Antibody variants against a Micrococcaceae NlpC/P60 protein

The target was an NlpC/P60 domain-containing protein from Micrococcaceae, possibly a single domain of it, and the binder was an antibody Fv. All structures and binding outcomes here are computed predictions, and none comes from an assay.

Target sequence: MLAAAYGQLGMTQDCTVLVERALGAAGKPVGDLGPRQFLNHGTVVGDPQPGDMVVQSGHVGIYAGNGQVISSGMNGANQTVVHPLSWLTATGGVTFVRA

Starting design: VH: EVQLQESGAELVRPGTSVKMSCKAAGYTFTSYNIGWVKQRPGHGLEWIGDIVPAVGVTNYNEKFKGKATLTADTSSSTAYMQLSSLTSEDSALYYCARLEVLGVVYFDYWGQGTLVTVSA VL: DIVMTQSPASLSASVGETVTITCRASENIDGFLTWYQQKQGKSPQLLVYNADELEEGVPSRFSGSGSGTQFSLKINSLQPEDFGSYYCQHMYNLPRTFGTGTKLEIK

Folding the sequences together gives this model.
């Protein structure tokens, strides 16, 4: 999960495509999913670890540790970048899911 | 102040390998990526690949797969590139560059370059 | 691979002139284009990122514009220190490809 997310930095894609590709690389291929559907592709956890999915109703990313997330769609476009978790929690609650 | 200090010029024979270094200073090494770029007169700039020092992940330009191997040592804040099976086409100036990935993606600081000369 | 084509390949201009260098991508790259300056015998230096964002410390006579497949770097009131080569590069996907380069010579 984590290594696959880092390998996509600088790619332009929807936030779900980033996480779908990361799941595929971890041997857990999925179809075309909306963000909330990622809740069904792992175990909800309270304390996130690097590589866990960070799920909101309209967004999904991959936790990179130290309060940072790898996501597409957070820089005014669909580029895959590192950004603070606080960019997501400022808009609503997040759910951490371990695949 | 951000600095990328590359290793010195190399004069090498065809069929051998060379390993060059890129020592980072003035920033947190694991917070940025390192890219490598080849420059030959008349051929412009070619991206070789990137390394993610935090996790050791690499991305290669297909043209350089099997030619270049990227590694990083986080304890010494140093990135390395090894070139194998050298030919005259590998004679070039090789740059390392720091890749910003926080919020945006671009190369912001460049090393001074390592000149590799492959000569029989 | 996305091919980046720069025009012109070389250009001579006088101090005080305004010059424009263009970069064309073979595919849409949104606004994910970077411009570098390389003075003779030196490493590349960042000028502009995201097509139109000027790097700190770069003189305001430089400006970038464009989106999609067509991009420009404009240098107003050309100075002797602007002599050198200019490269564009996209950051849209992998591989990260550079433009063919433009050599700017002072008359």
């Amino acid at each position: 999960m984590l290594a696959a997310a880092y390998g996509q930095l600088g790619m332009t894609q929807d936030c779900t495509v980033l996480v779908e590709r990361a799941l595929g690389a971890a041997g857990k291929p999925v179809g075309d999913l909306g963000p909330r559907q990622f809740l069904n592709h792992g175990t909800v956890v309270g304390d996130p670890q690097p590589g866990d999915m960070v799920v909101q109703s309209g967004h999904v990313g991959i936790y990179a540790g130290n309060g940072q997330v790898i996501s597409s769609g957070m820089n005014g476009a669909n580029q895959t970048v590192v950004h603070p978790l606080s960019w997501l929690t400022a808009t609503g609650g997040v759910t951490f899911v371990r695949a | 102040e951000v600095q990328l200090q590359e290793s010195g010029a190399e004069l090498v024979r065809p069929g051998t390998s060379v390993k060059m270094s890129c020592k980072a200073a003035g920033y947190t090494f694991t917070s940025y990526n390192i890219g490598w770029v080849k420059q030959r007169p008349g051929h412009g700039l070619e991206w070789i690949g990137d390394i993610v020092p935090a996790v050791g992940v690499t991305n290669y330009n297909e043209k350089f797969k099997g030619k270049a191997t990227l590694t990083a040592d986080t304890s010494s804040s140093t990135a390395y590139m090894q070139l194998s099976s050298l030919t005259s086409e590998d004679s070039a100036l090789y740059y390392c560059a720091r890749l910003e990935v926080l919020g945006v993606v671009y190369f912001d600081y460049w090393g001074q370059g390592t000149l590799v000369t492959v000569s029989a | 691979d996305i091919v980046m084509t720069q025009s012109p390949a070389s250009l001579s201009a006088s101090v005080g002139e305004t010059v424009t260098i263009t970069c064309r991508a073979s595919e849409n790259i949104d606004g994910f284009l970077t411009w570098y300056q390389q003075k003779q015998g030196k490493s590349p230096q960042l000028l502009v990122y995201n097509a139109d964002e000027l790097e700190e410390g770069v003189p305001s006579r430089f400006s970038g514009s464009g989106s999609g497949t067509q991009f420009s770097l404009k240098i107003n009131s050309l100075q002797p220190e602007d002599f050198g080569s200019y490269y564009c590069q996209h950051m849209y996907n992998l591989p990260r490809t550079f433009g063919t380069g433009t050599k700017l010579e002072i008359k």

The site spanned the target's first helix, the loop from Leu9 to Thr12, and the strand from Gln79 to Pro84 with the loop before it. CDR-H2 lay against the helix, CDR-H3 paired with the strand, and CDR-L3 met Leu9, Met11, Thr12 and Gln79. Antibody residues are marked VH or VL and numbered sequentially along each chain; unmarked residues belong to the target. Each variant was compared with the parent, the best design up to that point.

The first variant combined VH V101Y and V105L. VH Val101 had packed against Leu9 and Val82 and made a backbone hydrogen bond with Val82, while VH Val105 rested on Gly10 and Gln79. It was a far poorer predicted binder, with no reliable pose. Larger side chains may have crowded the strand pairing.

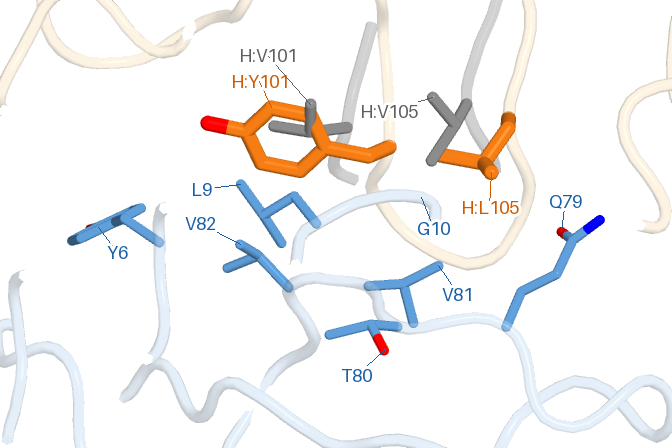
VH V101Y and V105L near Leu9, Gly10, Gln79 and Val82, with old side chains gray, new ones orange and target residues blue. Only one of the repeated predictions is pictured each time, with dashes for its possible hydrogen bonds; the description keeps to bonds found in a majority of the models.

VH G103D came with V104M. VH Gly103 had hydrogen-bonded to Val82, backbone to backbone, and VH Val104 only grazed Gln79 and Val81. The pair scored far below the parent and could not be placed confidently. A carboxylate beside the hydrophobic Val81 and Val82 may have been costly to bury.

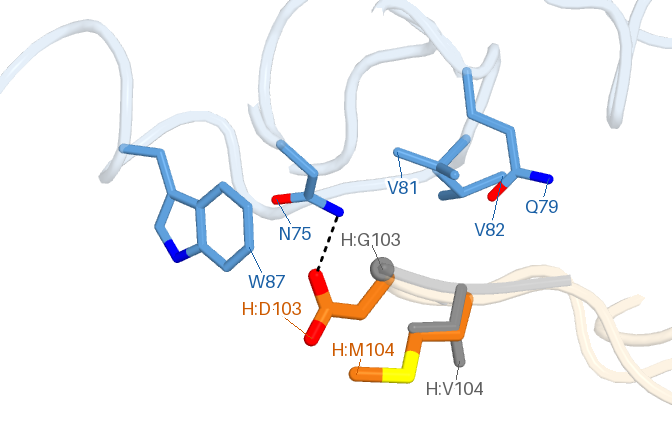
VH G103D and V104M near Gln79, Val81, Val82 and Trp87.

VH G103F and VL M91Y replaced residues whose backbones bonded to Val82 and Gln79, respectively. This variant ranked far worse, its binding mode uncertain. A ring in place of glycine could have held the backbones apart, though the tyrosine's effect was inseparable.

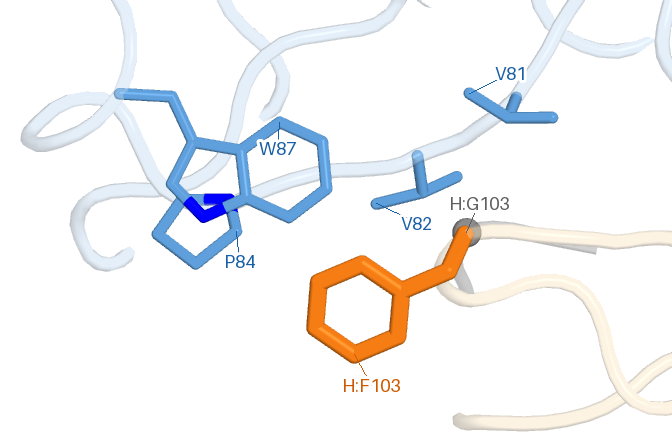
VH G103F near Val81, Val82, Pro84 and Trp87.

VH V101S and V104L changed the valine on Leu9 and Val82 and the one skimming Gln79 and Val81. Together they were expected to hurt badly, and no dependable complex emerged. Serine probably gave up useful hydrophobic packing.

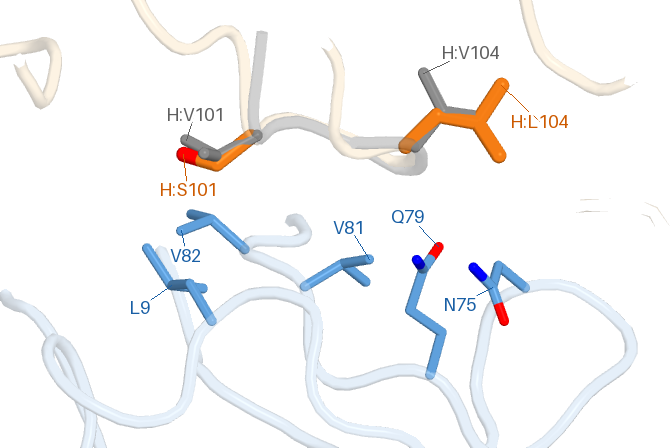
VH V101S and V104L near Leu9, Gln79, Val81 and Val82.

In CDR-L3, VL M91A was paired with Y92P. VL Met91 had bonded to Gln79 through its backbone, and VL Tyr92 both packed on Thr12 and held it by backbone hydrogen bonds. Predicted binding fell sharply, leaving the pose unresolved. Proline lacks an amide hydrogen and restricts the backbone, so it may have distorted this loop.

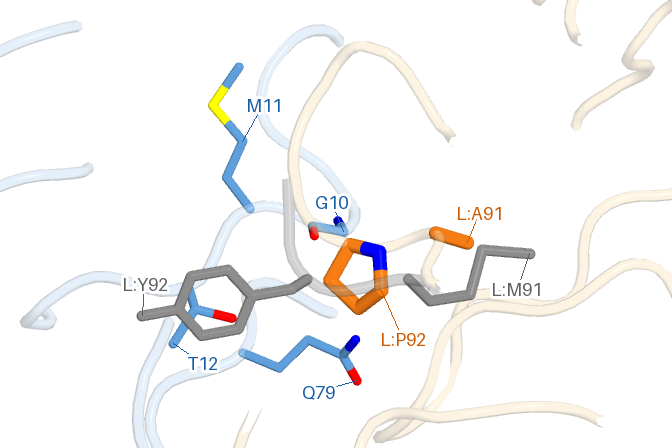
VL M91A and Y92P, laid onto the parent's pose, near Met11, Thr12 and Gln79.

VH V101G removed the side chain that lay on Leu9 and Val82, and VL Y92F removed the hydroxyl from the ring on Thr12. The variant ranked far worse and had no trustworthy pose. Lost packing and a looser CDR-H3 seemed the likelier cause.

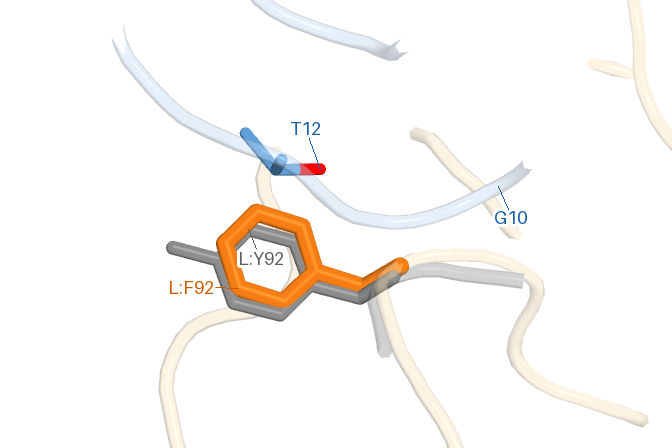
VL Y92F, laid onto the parent's pose, near Gly10 and Thr12.

VH G103V altered the glycine paired with Val82, and VL F32D replaced the ring covering Ala77 and Gln79. This design scored far below the parent, without a credible placement. Either branching next to the strand or a charge replacing the ring could have been responsible.

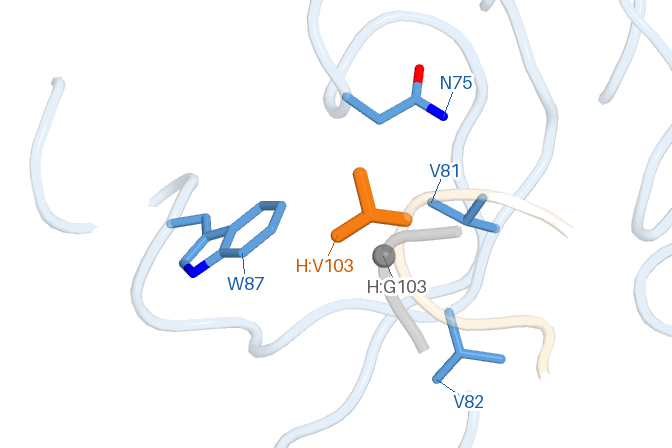
VH G103V, laid onto the parent's pose, near Asn75, Val81, Val82 and Trp87.

VL F32V shrank the same ring on Ala77 and Gln79, while VL R96L replaced an arginine hydrogen-bonded to the Leu9 backbone. The result was a much poorer predicted binder of uncertain orientation. Leucine's side chain could not supply that bond, and valine would likely cover less surface.

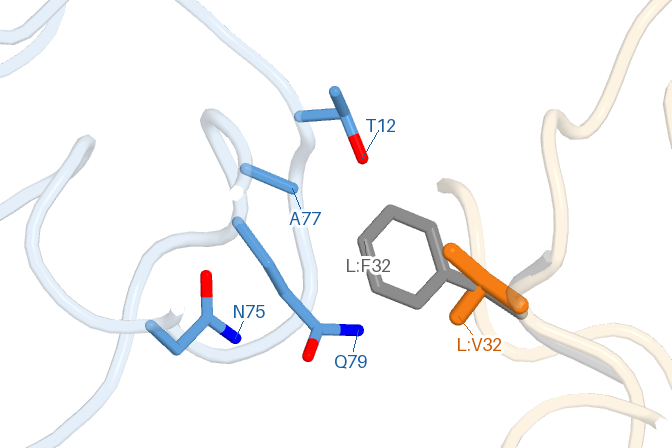
VL F32V, laid onto the parent's pose, near Asn75, Ala77 and Gln79.

VH N33V and VL M91L changed an asparagine that brushed Leu9 and the methionine whose backbone bonded to Gln79. The variant ranked far better and became the parent. VH Val33 still only brushed Leu9, and VL Leu91 kept the bond, so these contacts did not explain the gain. One or both replacements may have steadied the antibody's own loops.

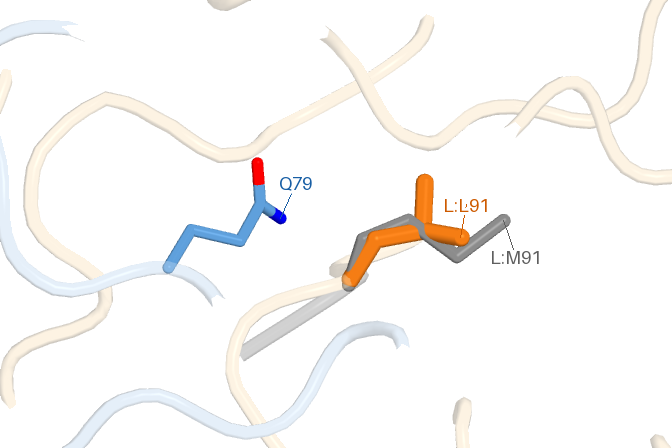
VL M91L beside Gln79.

VH V33M, V55Y and G103W enlarged the valine near Leu9, the valine on Leu2, Ala3 and Tyr6, and the glycine paired with Val82. They were expected to hurt greatly, and the model found no convincing pose. Tryptophan against the strand was a plausible obstacle, but any of them could have clashed.

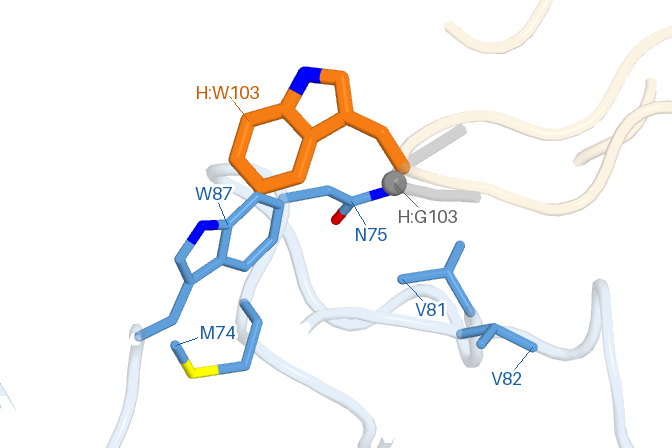
VH G103W near Asn75, Val81, Val82 and Trp87.

VL D30S and L94D replaced an aspartate at the edge of Thr12 and a leucine packed on Met11. The pair scored far below the parent and yielded no reliable complex. Aspartate was probably a poor partner for methionine's nonpolar side chain.

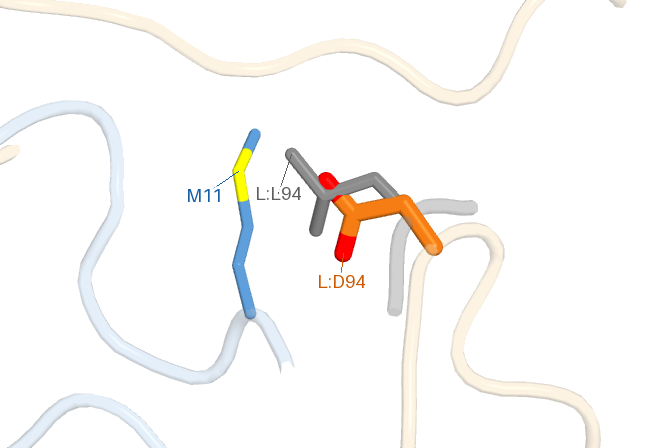
VL L94D beside Met11.

VL L91V and L94R changed the leucines that bonded to Gln79 and packed on Met11. This variant ranked far worse, with its placement in doubt. Charge of either sign may have been unwelcome beside Met11, although valine could also have disturbed the loop.

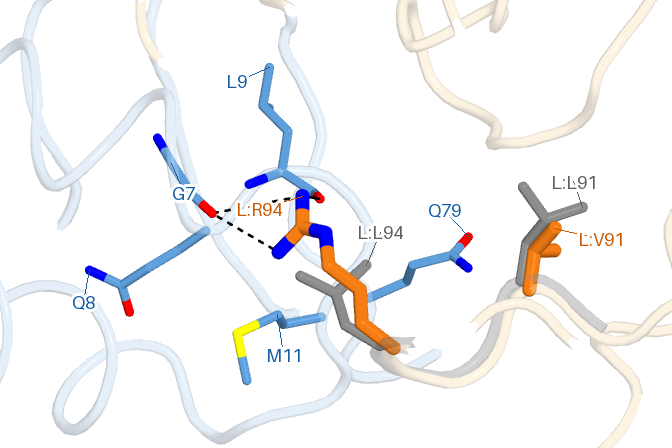
VL L91V and L94R near Leu9, Met11 and Gln79.

VH L102F, VH V104F and VL L94F put rings where aliphatic residues had packed on Val82, grazed Gln79 and Val81, and packed on Met11, respectively. The variant was a better predicted binder and was carried forward. VH Phe102 reached beyond Val82 to His83 and Pro84, VH Phe104 lay on Asn75, and VL Phe94 stayed on Met11. The VH Gly103 backbone gained a hydrogen bond to Asn75, while VH Val57 lost contact with Ala3. Broader coverage around the strand probably helped, though no replacement could be credited alone.

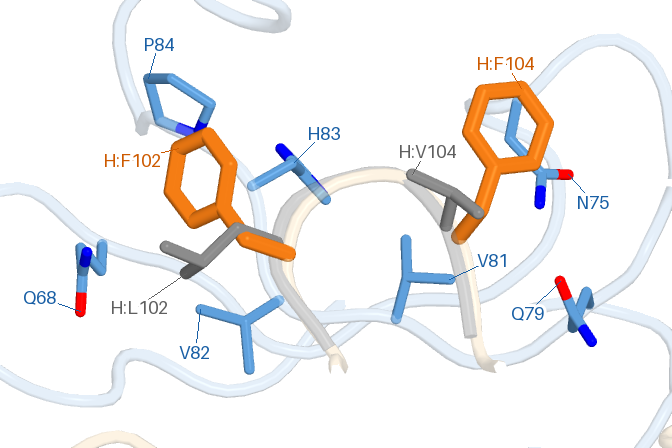
VH L102F and V104F near Asn75, Val82, His83 and Pro84.

VH F104L and V105S replaced the ring on Asn75 and the valine on Gly10 and Gln79. They were expected to hurt considerably, and the pose was no longer dependable. Both reduced nonpolar surface, which likely weakened packing there.

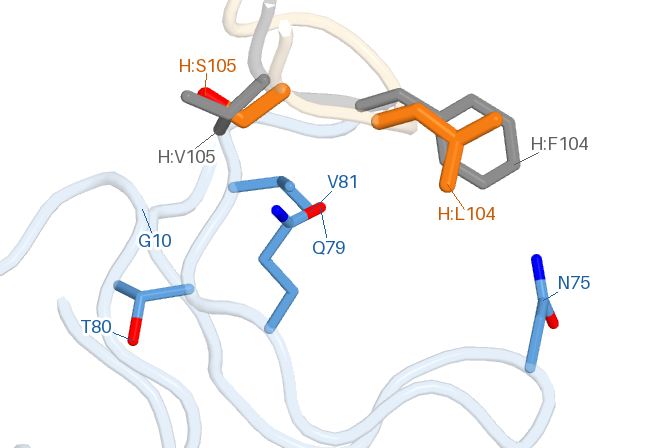
VH F104L and V105S near Gly10, Asn75 and Gln79.

VH V55T made the contact with Leu2, Ala3 and Tyr6 more polar, and VL Y92F again changed the tyrosine on Thr12. The variant scored far below the parent and lacked a clear binding mode. Threonine may have suited the hydrophobic helix face poorly. However, Y92F had now appeared in two losing pairs, so the tyrosine hydroxyl may also have mattered.

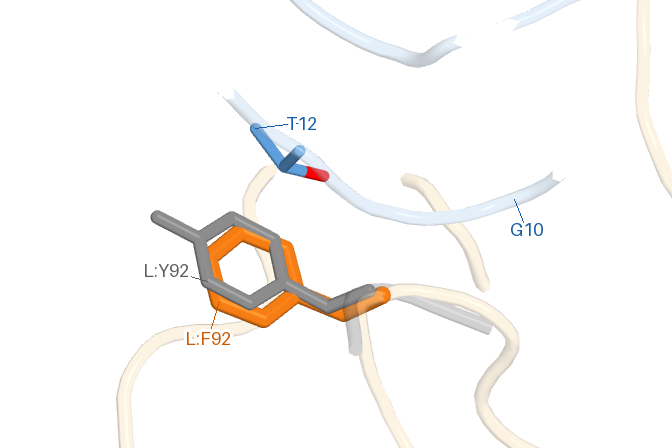
VL Y92F near Gly10 and Thr12.

VH G103A and VL L91F changed the glycine bonded to Asn75 and Val82 and the leucine bonded to Gln79. This variant ranked better and became the parent. All those backbone bonds persisted, leaving the gain unexplained by these contacts. A methyl group apparently fitted where larger groups may not have, and could have stiffened CDR-H3; the phenylalanine could equally have improved internal packing.

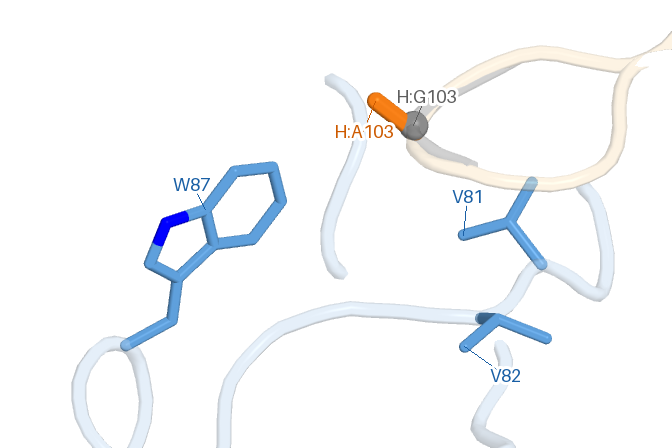
VH G103A near Val81, Val82 and Trp87.

That variant was the best overall, and a far better predicted binder than the start, with a confidently modelled interface. It carried VH N33V, L102F, G103A and V104F, and VL M91F and L94F.

Final design: VH: EVQLQESGAELVRPGTSVKMSCKAAGYTFTSYVIGWVKQRPGHGLEWIGDIVPAVGVTNYNEKFKGKATLTADTSSSTAYMQLSSLTSEDSALYYCARLEVFAFVYFDYWGQGTLVTVSA VL: DIVMTQSPASLSASVGETVTITCRASENIDGFLTWYQQKQGKSPQLLVYNADELEEGVPSRFSGSGSGTQFSLKINSLQPEDFGSYYCQHFYNFPRTFGTGTKLEIK

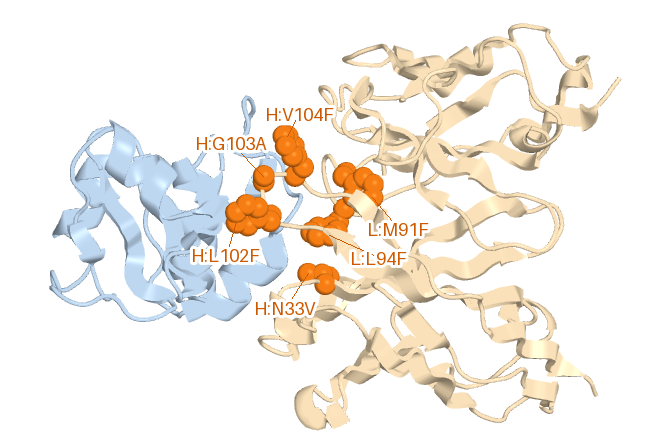
The final complex, with the target pale blue, the antibody pale orange and side chains that differ from the start as orange spheres.

The predictions favored preserving backbone hydrogen bonds, from VH 101 and 103 to Val82 and from VL 91 and 92 to Gln79 and Thr12, with hydrophobic packing around them. That meant valine at VH 101 and 105, alanine or glycine at VH 103, and phenylalanine at VH 102 and 104 to cover Val82 through Pro84 and Asn75. The best design also had valine at VH 33, valines at VH 52, 55 and 57 against the helix, and VH Asn59 bonded to Gly7. On the light chain, the predictions favored phenylalanine or leucine at VL 91 and at VL 94 beside Met11, and retaining VL Phe32, Tyr92 and Arg96.

They disfavored anything bulky, branched or charged at VH 103, resizing VH Val101 or Val105, charge at VL 32 or 94, and proline at VL 92. Because replacements always came in groups, these preferences were inferred from combinations, and a tolerable change could have been masked by its partner.